# Mutating a nanobody against a Runella ATP-binding cassette domain-containing protein

The target, an ATP-binding cassette domain-containing protein from Runella: MEPITILEIDSVELSFDERKILQSVYLKIPRYQITSILGRNGCGKSSLLQIVFGTMRATNKSVRVNGRYVESLYRQRNVARYLPQHPLTPSSMKVKDALAWYGVNLNEAKYNKLPTLISQRMGELSGGERRFIEALMVLLSPVPFVLLDEPFTNLAPIYVEVLKQHIVEQKQNKGVLITDHLYREVLDIADQNYLIQNGTTYLLTNPRQELVDRGYLPG

The starting nanobody, numbered sequentially along the chain: QVQLQESGGGLVQPGGSLRLSCAASGLVSSIIYMGWFRQAPGKEREFVAMILLKVGYTDYADSVKGRFTISRDNGKNTVYLQMDSLKPEDTAVYYCAASTTDYFGWRSEDVYDSWGQGTQVTVSS

Backbone model:
């Protein structure tokens, strides 16, 4: 089989009640790179990730893996994993069962509390701890692409730094598509940056300056 | 590539029990989870229960929780739905389904790749 090297998204359109949220969105997510999606709340970042993964219907879309059309990326089990904004796992699932299902090795997680948590249920963890474990579960999965929707949200700064380290290490194995409202944390690690504005995407060539110029960052 | 065969349906009085079986054949090593859906006349097909085969995690629709139990047979790729305390509202065609995806959306019929032909369950006095 050919190695999987690229995920491409083209012609994405999304409307709710005649209001157009996304109009002709384009993204290119190379393997071995961290690609970001930036934009204001309500601009469609989470909807776009759901459409790419196939958990939300779009008015129109083209999602391609190595140039071949894929109707629902989630049906391609060995291609991509997705961390949504809401809890990924059922609250009643034990930590050890979630890790086992996703094929995540405890030693790779680099989280020394994890062995003491494996018998607990996901709903028994603090919200931040659950989020961190779910983010690691997705990120450390043995797949060529991961989609991370606000993985840093509600994490203590020490966990944000650990997760950033993992993301940077994992790009040696996979392509990462990420969004978060912590723009500086994302910009610290991203290799390419897209901005959603007025329902479409723009690839930023000088992201910090362009975000300042457009009012997303203070000067 | 996965074929599913249900059995165990029939007629039962209110408060009674039935046990449904679903045997999987073909490319069974690709199955991640199996579940049961049901469709009453004139209604949409609805989620009943699922089991995640690798780890044994189960989920149930609220309407059957505490009355129905899904289980699996070690090494035979068969799942069972034990239905206790049956009510007239449980009358439906019951469908077994299997998914090869590792997505947590197992309550949606859209994630299931293979379906059985269905078995009738009738709860009537």
């Amino acid at each position: 089989m050919e190695p999987i090297t690229i995920l491409e998204i083209d012609s994405v359109e999304l409307s709710f009640d005649e209001r157009k949220i996304l109009q002709s969105v384009y993204l290119k997510i190379p393997r071995y790179q961290i690609t970001s999606i930036l934009g204001r709340n309500g601009c469609g970042k989470s909807s776009l990730l759901q459409i790419v993964f196939g958990t939300m219907r779009a008015t129109n879309k083209s999602v391609r893996v190595n140039g071949r059309y894929v109707e629902s990326l989630y049906r391609q089990r060995n291609v991509a994993r997705y961390l949504p904004q809401h809890p990924l796992t059922p609250s009643s699932m034990k930590v050890k069962d979630a890790l086992a299902w996703y094929g995540v090795n405890l030693n790779e997680a680099k989280y020394n509390k994890l062995p003491t948590l494996i018998s607990q249920r996901m709903g028994e963890l603090s919200g931040g701890e659950r989020r961190f474990i779910e983010a690691l579960m997705v990120l450390l999965s043995p797949v060529p692409f991961v989609l991370l929707d606000e993985p840093f949200t509600n994490l203590a700064p020490i966990y944000v730094e650990v997760l950033k380290q993992h993301i940077v290490e994992q790009k040696q194995n996979k392509g990462v598509l990420i969004t978060d409202h912590l723009y500086r944390e994302v910009l610290d690690i991203a290799d390419q940056n897209y901005l959603i504005q007025n329902g479409t995407t723009y690839l930023l060539t000088n992201p910090r300056q362009e975000l300042v110029d457009r009012g997303y960052l203070p000067g | 590539q996965v074929q599913l065969q249900e059995s165990g349906g029939g007629l039962v009085q209110p408060g009674g029990s039935l046990r449904l079986s679903c045997a999987a054949s073909g490319l069974v090593s690709s199955i991640i989870y199996m579940g049961w859906f049901r469709q009453a006349p004139g209604k949409e097909r609805e989620f009943v229960a699922m089991i995640l085969l690798k780890v044994g995690y189960t989920d149930y629709a609220d309407s059957v929780k505490g009355r129905f139990t899904i289980s699996r047979d070690n090494g035979k790729n068969t799942v069972y739905l034990q239905m206790d305390s049956l009510k007239p509202e449980d009358t439906a065609v019951y469908y077994c389904a299997a998914s090869t995806t590792d997505y947590f959306g197992w309550r949606s019929e859209d994630v299931y790749d293979s379906w059985g032909q269905g078995t009738q369950v009738t709860v009537s006095s």

All structures and binding effects described here were predicted by computation, and none is an experimental result.

## L52->W

The binder's L52, in CDR2, rested against target W101. With tryptophan there, the mutant ranked worse than the parent sequence. W52 still met W101, but binder K54 lost its hydrogen bond to the backbone of target A100, and binder V55 left target D97. The bulky indole probably pushed the neighboring part of CDR2 away from the target.

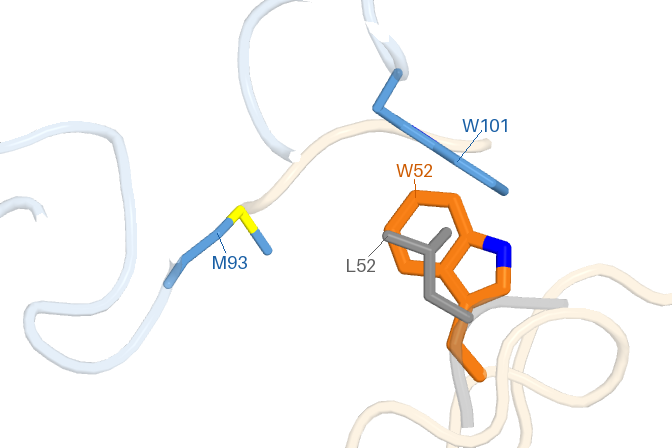
L52->W beside target M93 and W101, with the old side chain in gray, the new one in orange and target residues in blue. Each close-up shows one of several predicted models, with close polar atoms joined by dashes; the description keeps to bonds found in a majority of the models.

## F104->M/D113->W

In CDR3, F104 sat among target L88, T89, P90, M93, W101 and Y102, while D113 grazed target R75. This mutant was inferior by the score. M104 kept those neighbors except P90, and W113 lay against R75, but the nanobody shifted. CDR3 gained contacts with target W101 and L88, while CDR2 lost its links to A100, D97 and P90. Either mutation could have caused the movement.

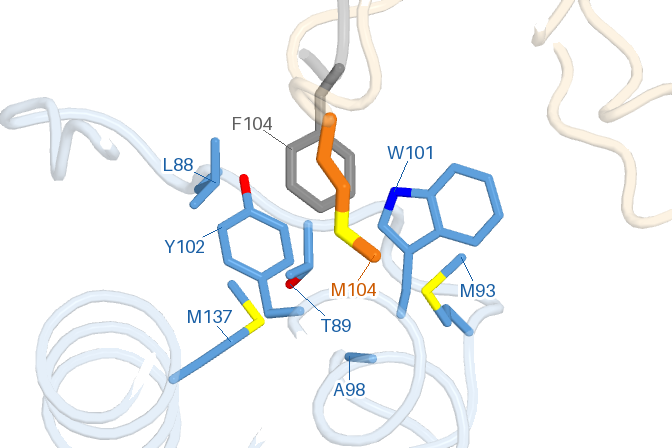
F104->M among target L88, T89, M93, W101 and Y102.

## V28->I/Y57->F

V28 in CDR1 had no lasting contact with the target, whereas Y57 in CDR2 lay across target P90, S92 and M93 and hydrogen-bonded to S92. The pair ranked worse. I28 stayed clear of the target, and F57 kept P90 and M93 but lost S92. The missing hydroxyl is the likelier cause, although it was not tested alone.

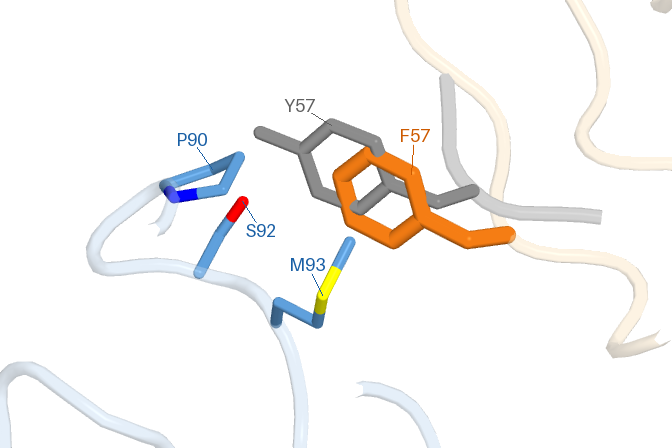
Y57->F with target P90, S92 and M93.

## Y33->G/L52->F

Y33 in CDR1 and L52 in CDR2 both leaned on target W101. Changing them together gave a far inferior score, and the complex could not be modelled reliably. Glycine removes a ring and loosens the backbone, while phenylalanine adds bulk where tryptophan had already fared poorly, so both may have contributed.

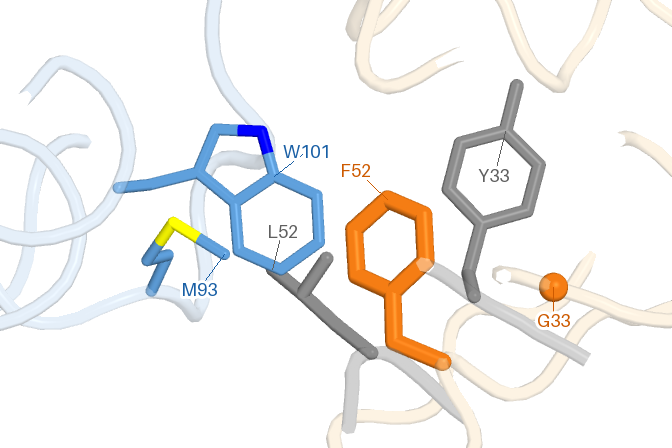
L52->F and Y33->G near target M93 and W101.

## T101->S

The binder's T101, in CDR3, touched target Y74. Serine differs by only a methyl group, yet the mutant ranked far worse and had no trustworthy placement on the target. Threonine's branched side chain may both cover the tyrosine and restrain the loop, though this contact hardly explains so large an effect.

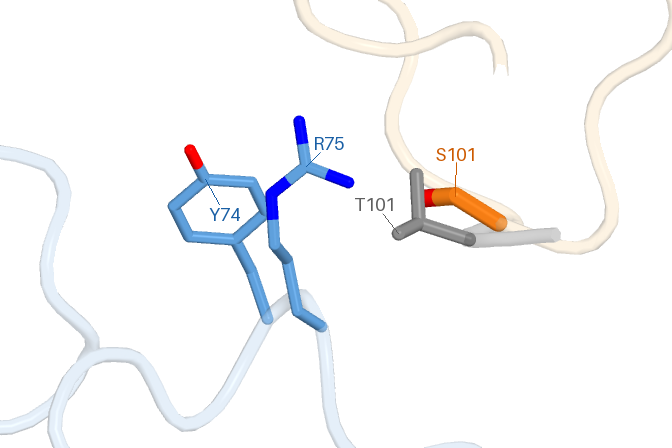
T101->S next to target Y74 and R75.

## Y103->V/Y112->P

Y103 reached from CDR3 to target F53, T55 and Y74, while Y112, further along the loop, made no consistent contact. By the score, the mutant was far inferior, and its binding mode was left uncertain. Valine may have been too short for the patch, or proline may have distorted CDR3.

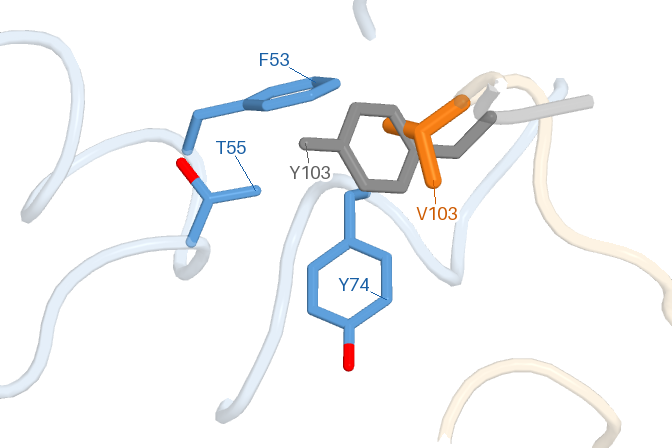
Y103->V facing target F53, T55 and Y74.

## Y103->I

Here the binder's Y103, with its contacts to target F53, T55 and Y74, was changed alone. The mutant ranked better and became the parent sequence. I103 retained only Y74, while binder V55 gained a contact with target A100. The contacts do not readily explain the gain, but a compact hydrophobic side chain may have let the nanobody settle more comfortably.

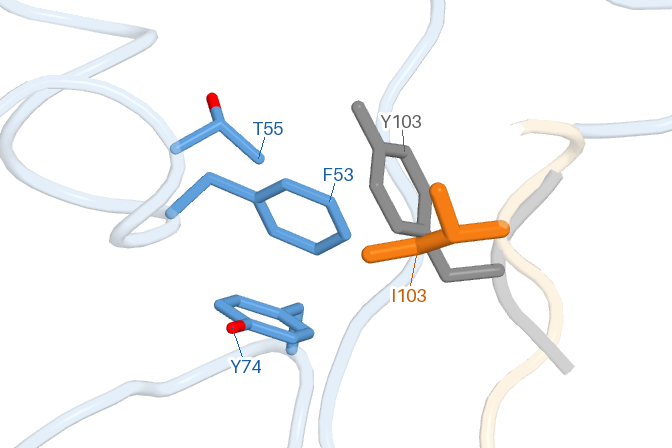
Y103->I alongside target F53, T55 and Y74.

## I32->E/D102->I

In the new parent sequence, I32 of CDR1 only brushed target R77 and W101. Binder D102 formed a salt bridge with target R81 and met target Y102, both by side-chain contact and through a backbone hydrogen bond. The double mutant was superior by the score, and both mutations were carried forward.

E32 hydrogen-bonded to target W101, whose indole NH is a natural partner for a carboxylate. I102 gave up the polar bonds and nestled against target R81, W101 and Y102. Either the new hydrogen bond or the added hydrophobic surface could have helped.

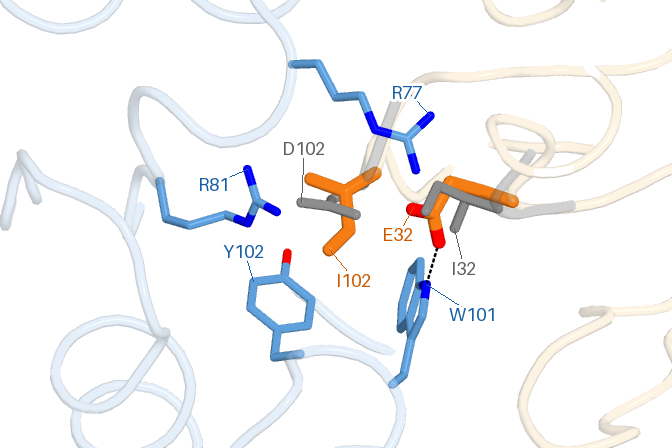
D102->I and I32->E with target R77, R81, W101 and Y102.

## I102->D/I103->Y

Binder I102 lay against target R81, W101 and Y102, and I103 against target Y74. Restoring the original residues at both positions left the ranking about level, so the parent sequence stayed. D102 recovered its salt bridge and backbone hydrogen bond, Y103 again reached target F53 and T55, and binder Y33 and F104 gained contacts.

This mutant differed from the starting nanobody only by I32->E. That it matched a twice-improved design suggests that the glutamate supplied much of the predicted gain.

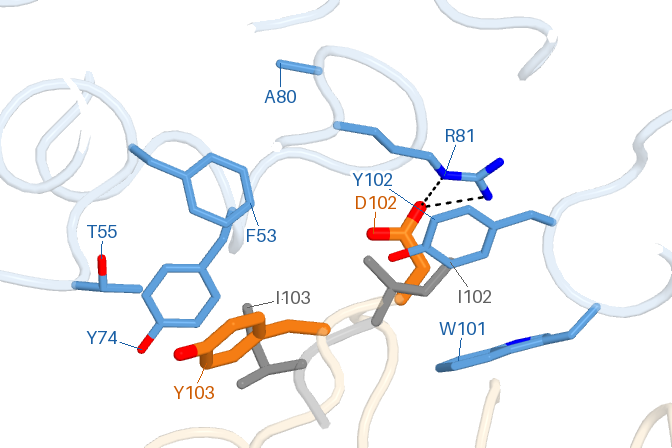
I102->D and I103->Y near target F53, T55, Y74, R81, W101 and Y102.

## L52->Y/D113->W

Binder L52 still adjoined target W101, and D113 lay at the fringe of target R75. The mutant ranked far worse, with no dependable model of the complex. Every aromatic residue tried at position 52 had now appeared in an inferior design, which points to crowding. However, W113 had also been in one, and it removed an acid near an arginine.

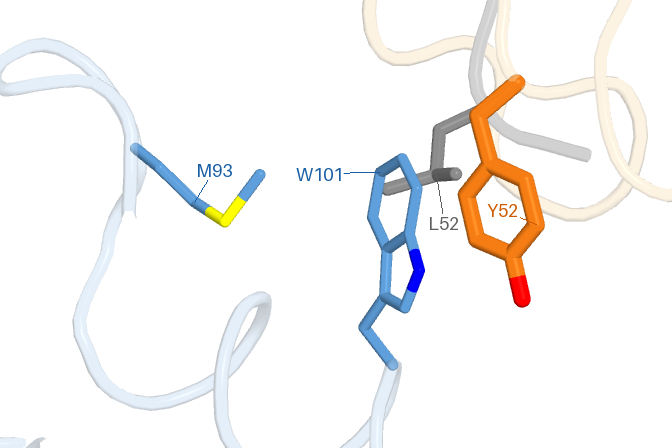
L52->Y in the vicinity of target M93 and W101.

## E109->P

E109 in CDR3 had no regular partner on the target. Proline made little difference to the score and was not kept. It also stayed off the target, although binder T101 picked up a contact with target R75. This part of the loop apparently needed neither the charge nor a flexible backbone.

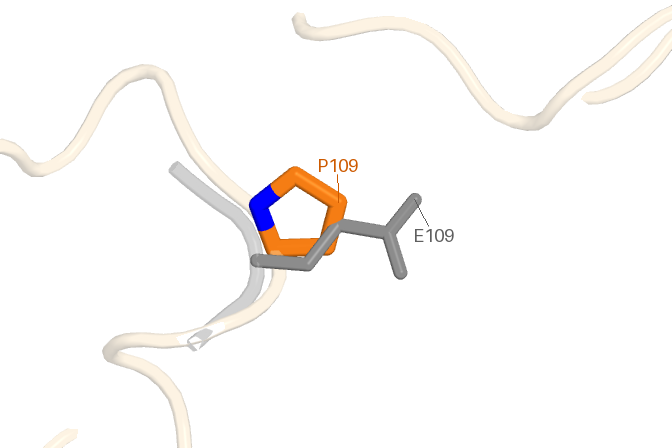
E109->P, with no target residue near enough to be drawn.

## L52->V/S108->D

The binder's L52 bordered target W101, and S108 in CDR3 made no persistent contact. This combination ranked better and became the parent sequence. V52 kept W101 and D108 remained out of contact, but CDR1 engaged more fully. Binder E32 formed a salt bridge with target R77, S30 made a backbone hydrogen bond to the same arginine, and Y33 settled against target W101.

A smaller residue at 52 may have let CDR1 approach, consistent with the poor results for larger ones. The added negative charge could also suit this arginine-rich surface, so neither mutation can take the credit alone.

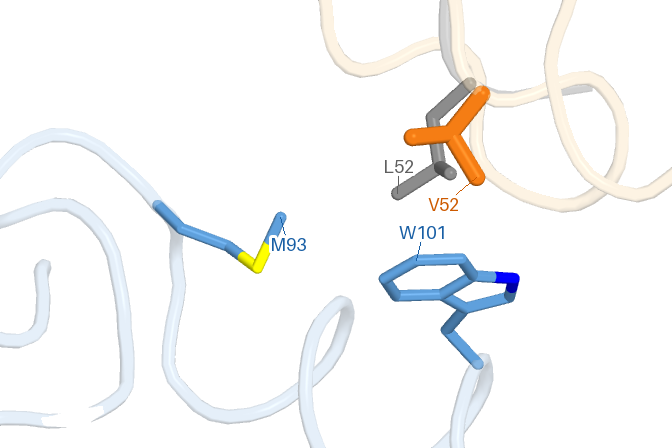
L52->V close to target M93 and W101.

## E32->L/I103->M

Binder E32 now bridged target R77 and W101, and I103 touched target F53 and Y74. The score for this pair was far inferior. M103 preserved both contacts, but L32 made neither polar bond and only skimmed W101. Binder K54 and V55 also came away from W101, and binder D113 lost a salt bridge with target R75. The damage seemed to center on position 32.

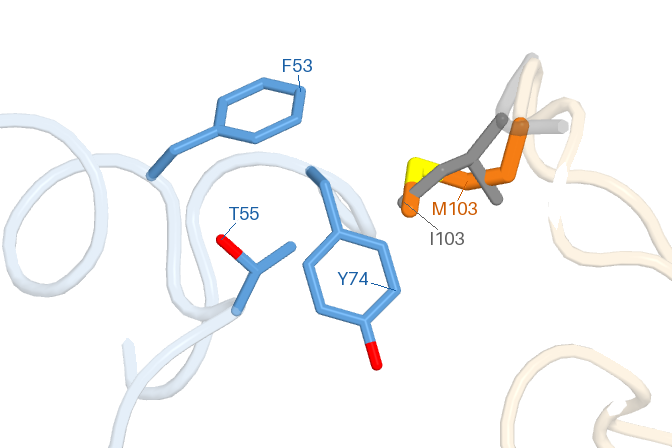
I103->M against target F53, T55 and Y74.

## E32->L

The binder's E32, with its salt bridge to target R77 and hydrogen bond to target W101, was next replaced alone. This mutant also ranked far worse, so the methionine was not needed to explain the previous result. L32 made only glancing contact with W101, binder K54 and V55 again lost that tryptophan, and binder F104 lost target M137. Leucine is close to glutamate in size but cannot form either bond, and those bonds probably steadied the surrounding loops.

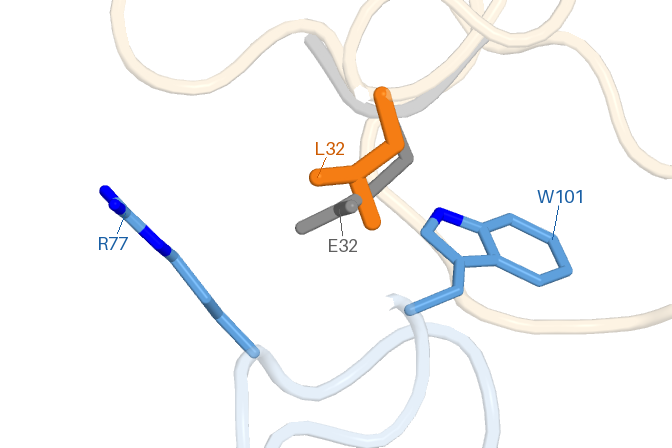
E32->L by target R77 and W101.

## V111->Q

V111 in CDR3 lay just within reach of target Y74 and R75. With glutamine, the ranking was essentially unchanged, and the parent sequence was retained. Q111 touched the same residues just as lightly, as might be expected at the rim of an interface.

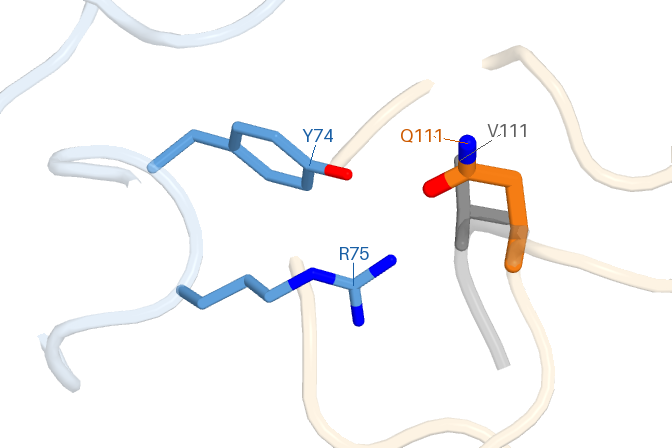
V111->Q near target Y74 and R75.

## S30->Y/Y33->R

In CDR1, S30 made a backbone hydrogen bond to target R77, and Y33 lay against target W101. The mutant proved inferior by the score. Y30 kept the hydrogen bond and added side-chain contact with R77, but R33 scarcely reached W101. Losing the aromatic contact, or bringing positive charge toward a basic surface, probably outweighed anything Y30 offered.

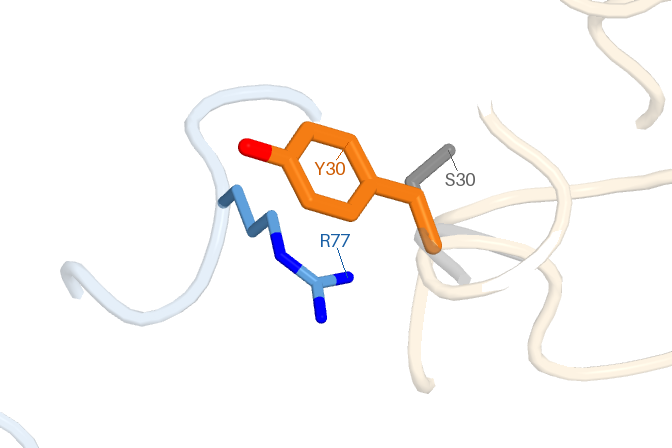
S30->Y beside target R77.

## F104->M/V111->E

Binder F104 was surrounded by target L88, T89, P90, M93, W101, Y102 and M137, while V111 was marginal to target Y74 and R75. This mutant ranked worse. E111 formed a salt bridge with R75, but M104 retained only L88, T89 and P90. CDR1 also lost its bonds from S30 and E32 to target R77, and the contact of Y33 with target W101. Both mutants containing M104 were inferior, which suggests that a flexible methionine fills this pocket less well than a ring, though neither isolated it.

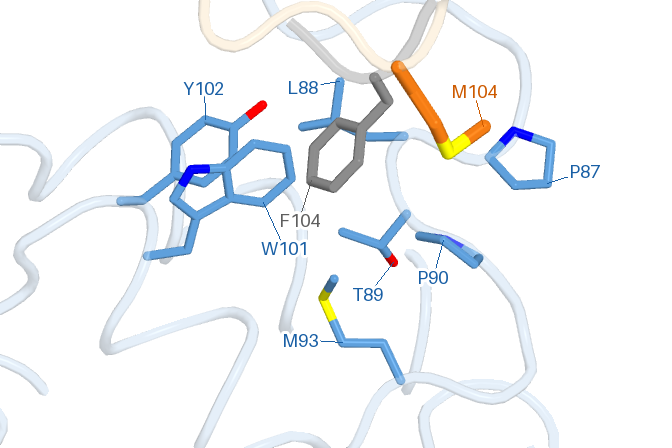
F104->M with target L88, T89, P90, M93, W101 and Y102.

## The final design and what the target wants

The best design carried I32->E/L52->V/D102->I/Y103->I/S108->D. It ranked far better than the starting nanobody, and its interface was predicted with confidence.

Its sequence: QVQLQESGGGLVQPGGSLRLSCAASGLVSSIEYMGWFRQAPGKEREFVAMIVLKVGYTDYADSVKGRFTISRDNGKNTVYLQMDSLKPEDTAVYYCAASTTIIFGWRDEDVYDSWGQGTQVTVSS

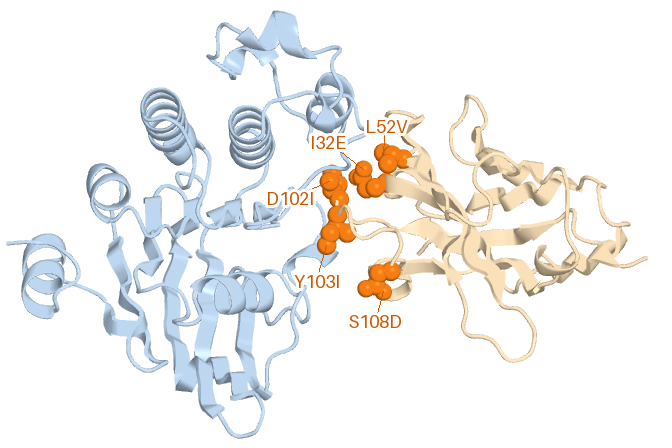
The whole final complex, with the target in pale blue, the binder in pale orange and the side chains that differ from the start as orange spheres.

The predictions favored a binder that surrounded the helical target residue W101 with all three CDRs, through E32, Y33, V52, K54, V55, I102, F104 and W106. The clearest preference was for glutamate at binder position 32, bonding to both target W101 and R77. Threonine at binder position 101, against target Y74 and R75, was also strongly preferred over serine.

Less directly, the models favored a small aliphatic residue at binder position 52, tyrosine at 33, and phenylalanine at 104 in the pocket around target L88, P90, M93 and Y102. They also favored tyrosine at 57, with its hydroxyl available to target S92. Binder positions 102 and 103 were more accommodating: with E32 present, two isoleucines did about as well as aspartate and tyrosine. Positions 109 and 111 tolerated the single changes tried.

The predictions argued against aromatic bulk at 52, a hydrophobic residue at 32, and trimming the side chains at 33 or 101. Acidic residues found partners in the target's arginines, but a new salt bridge at the rim did not make up for lost contacts around W101.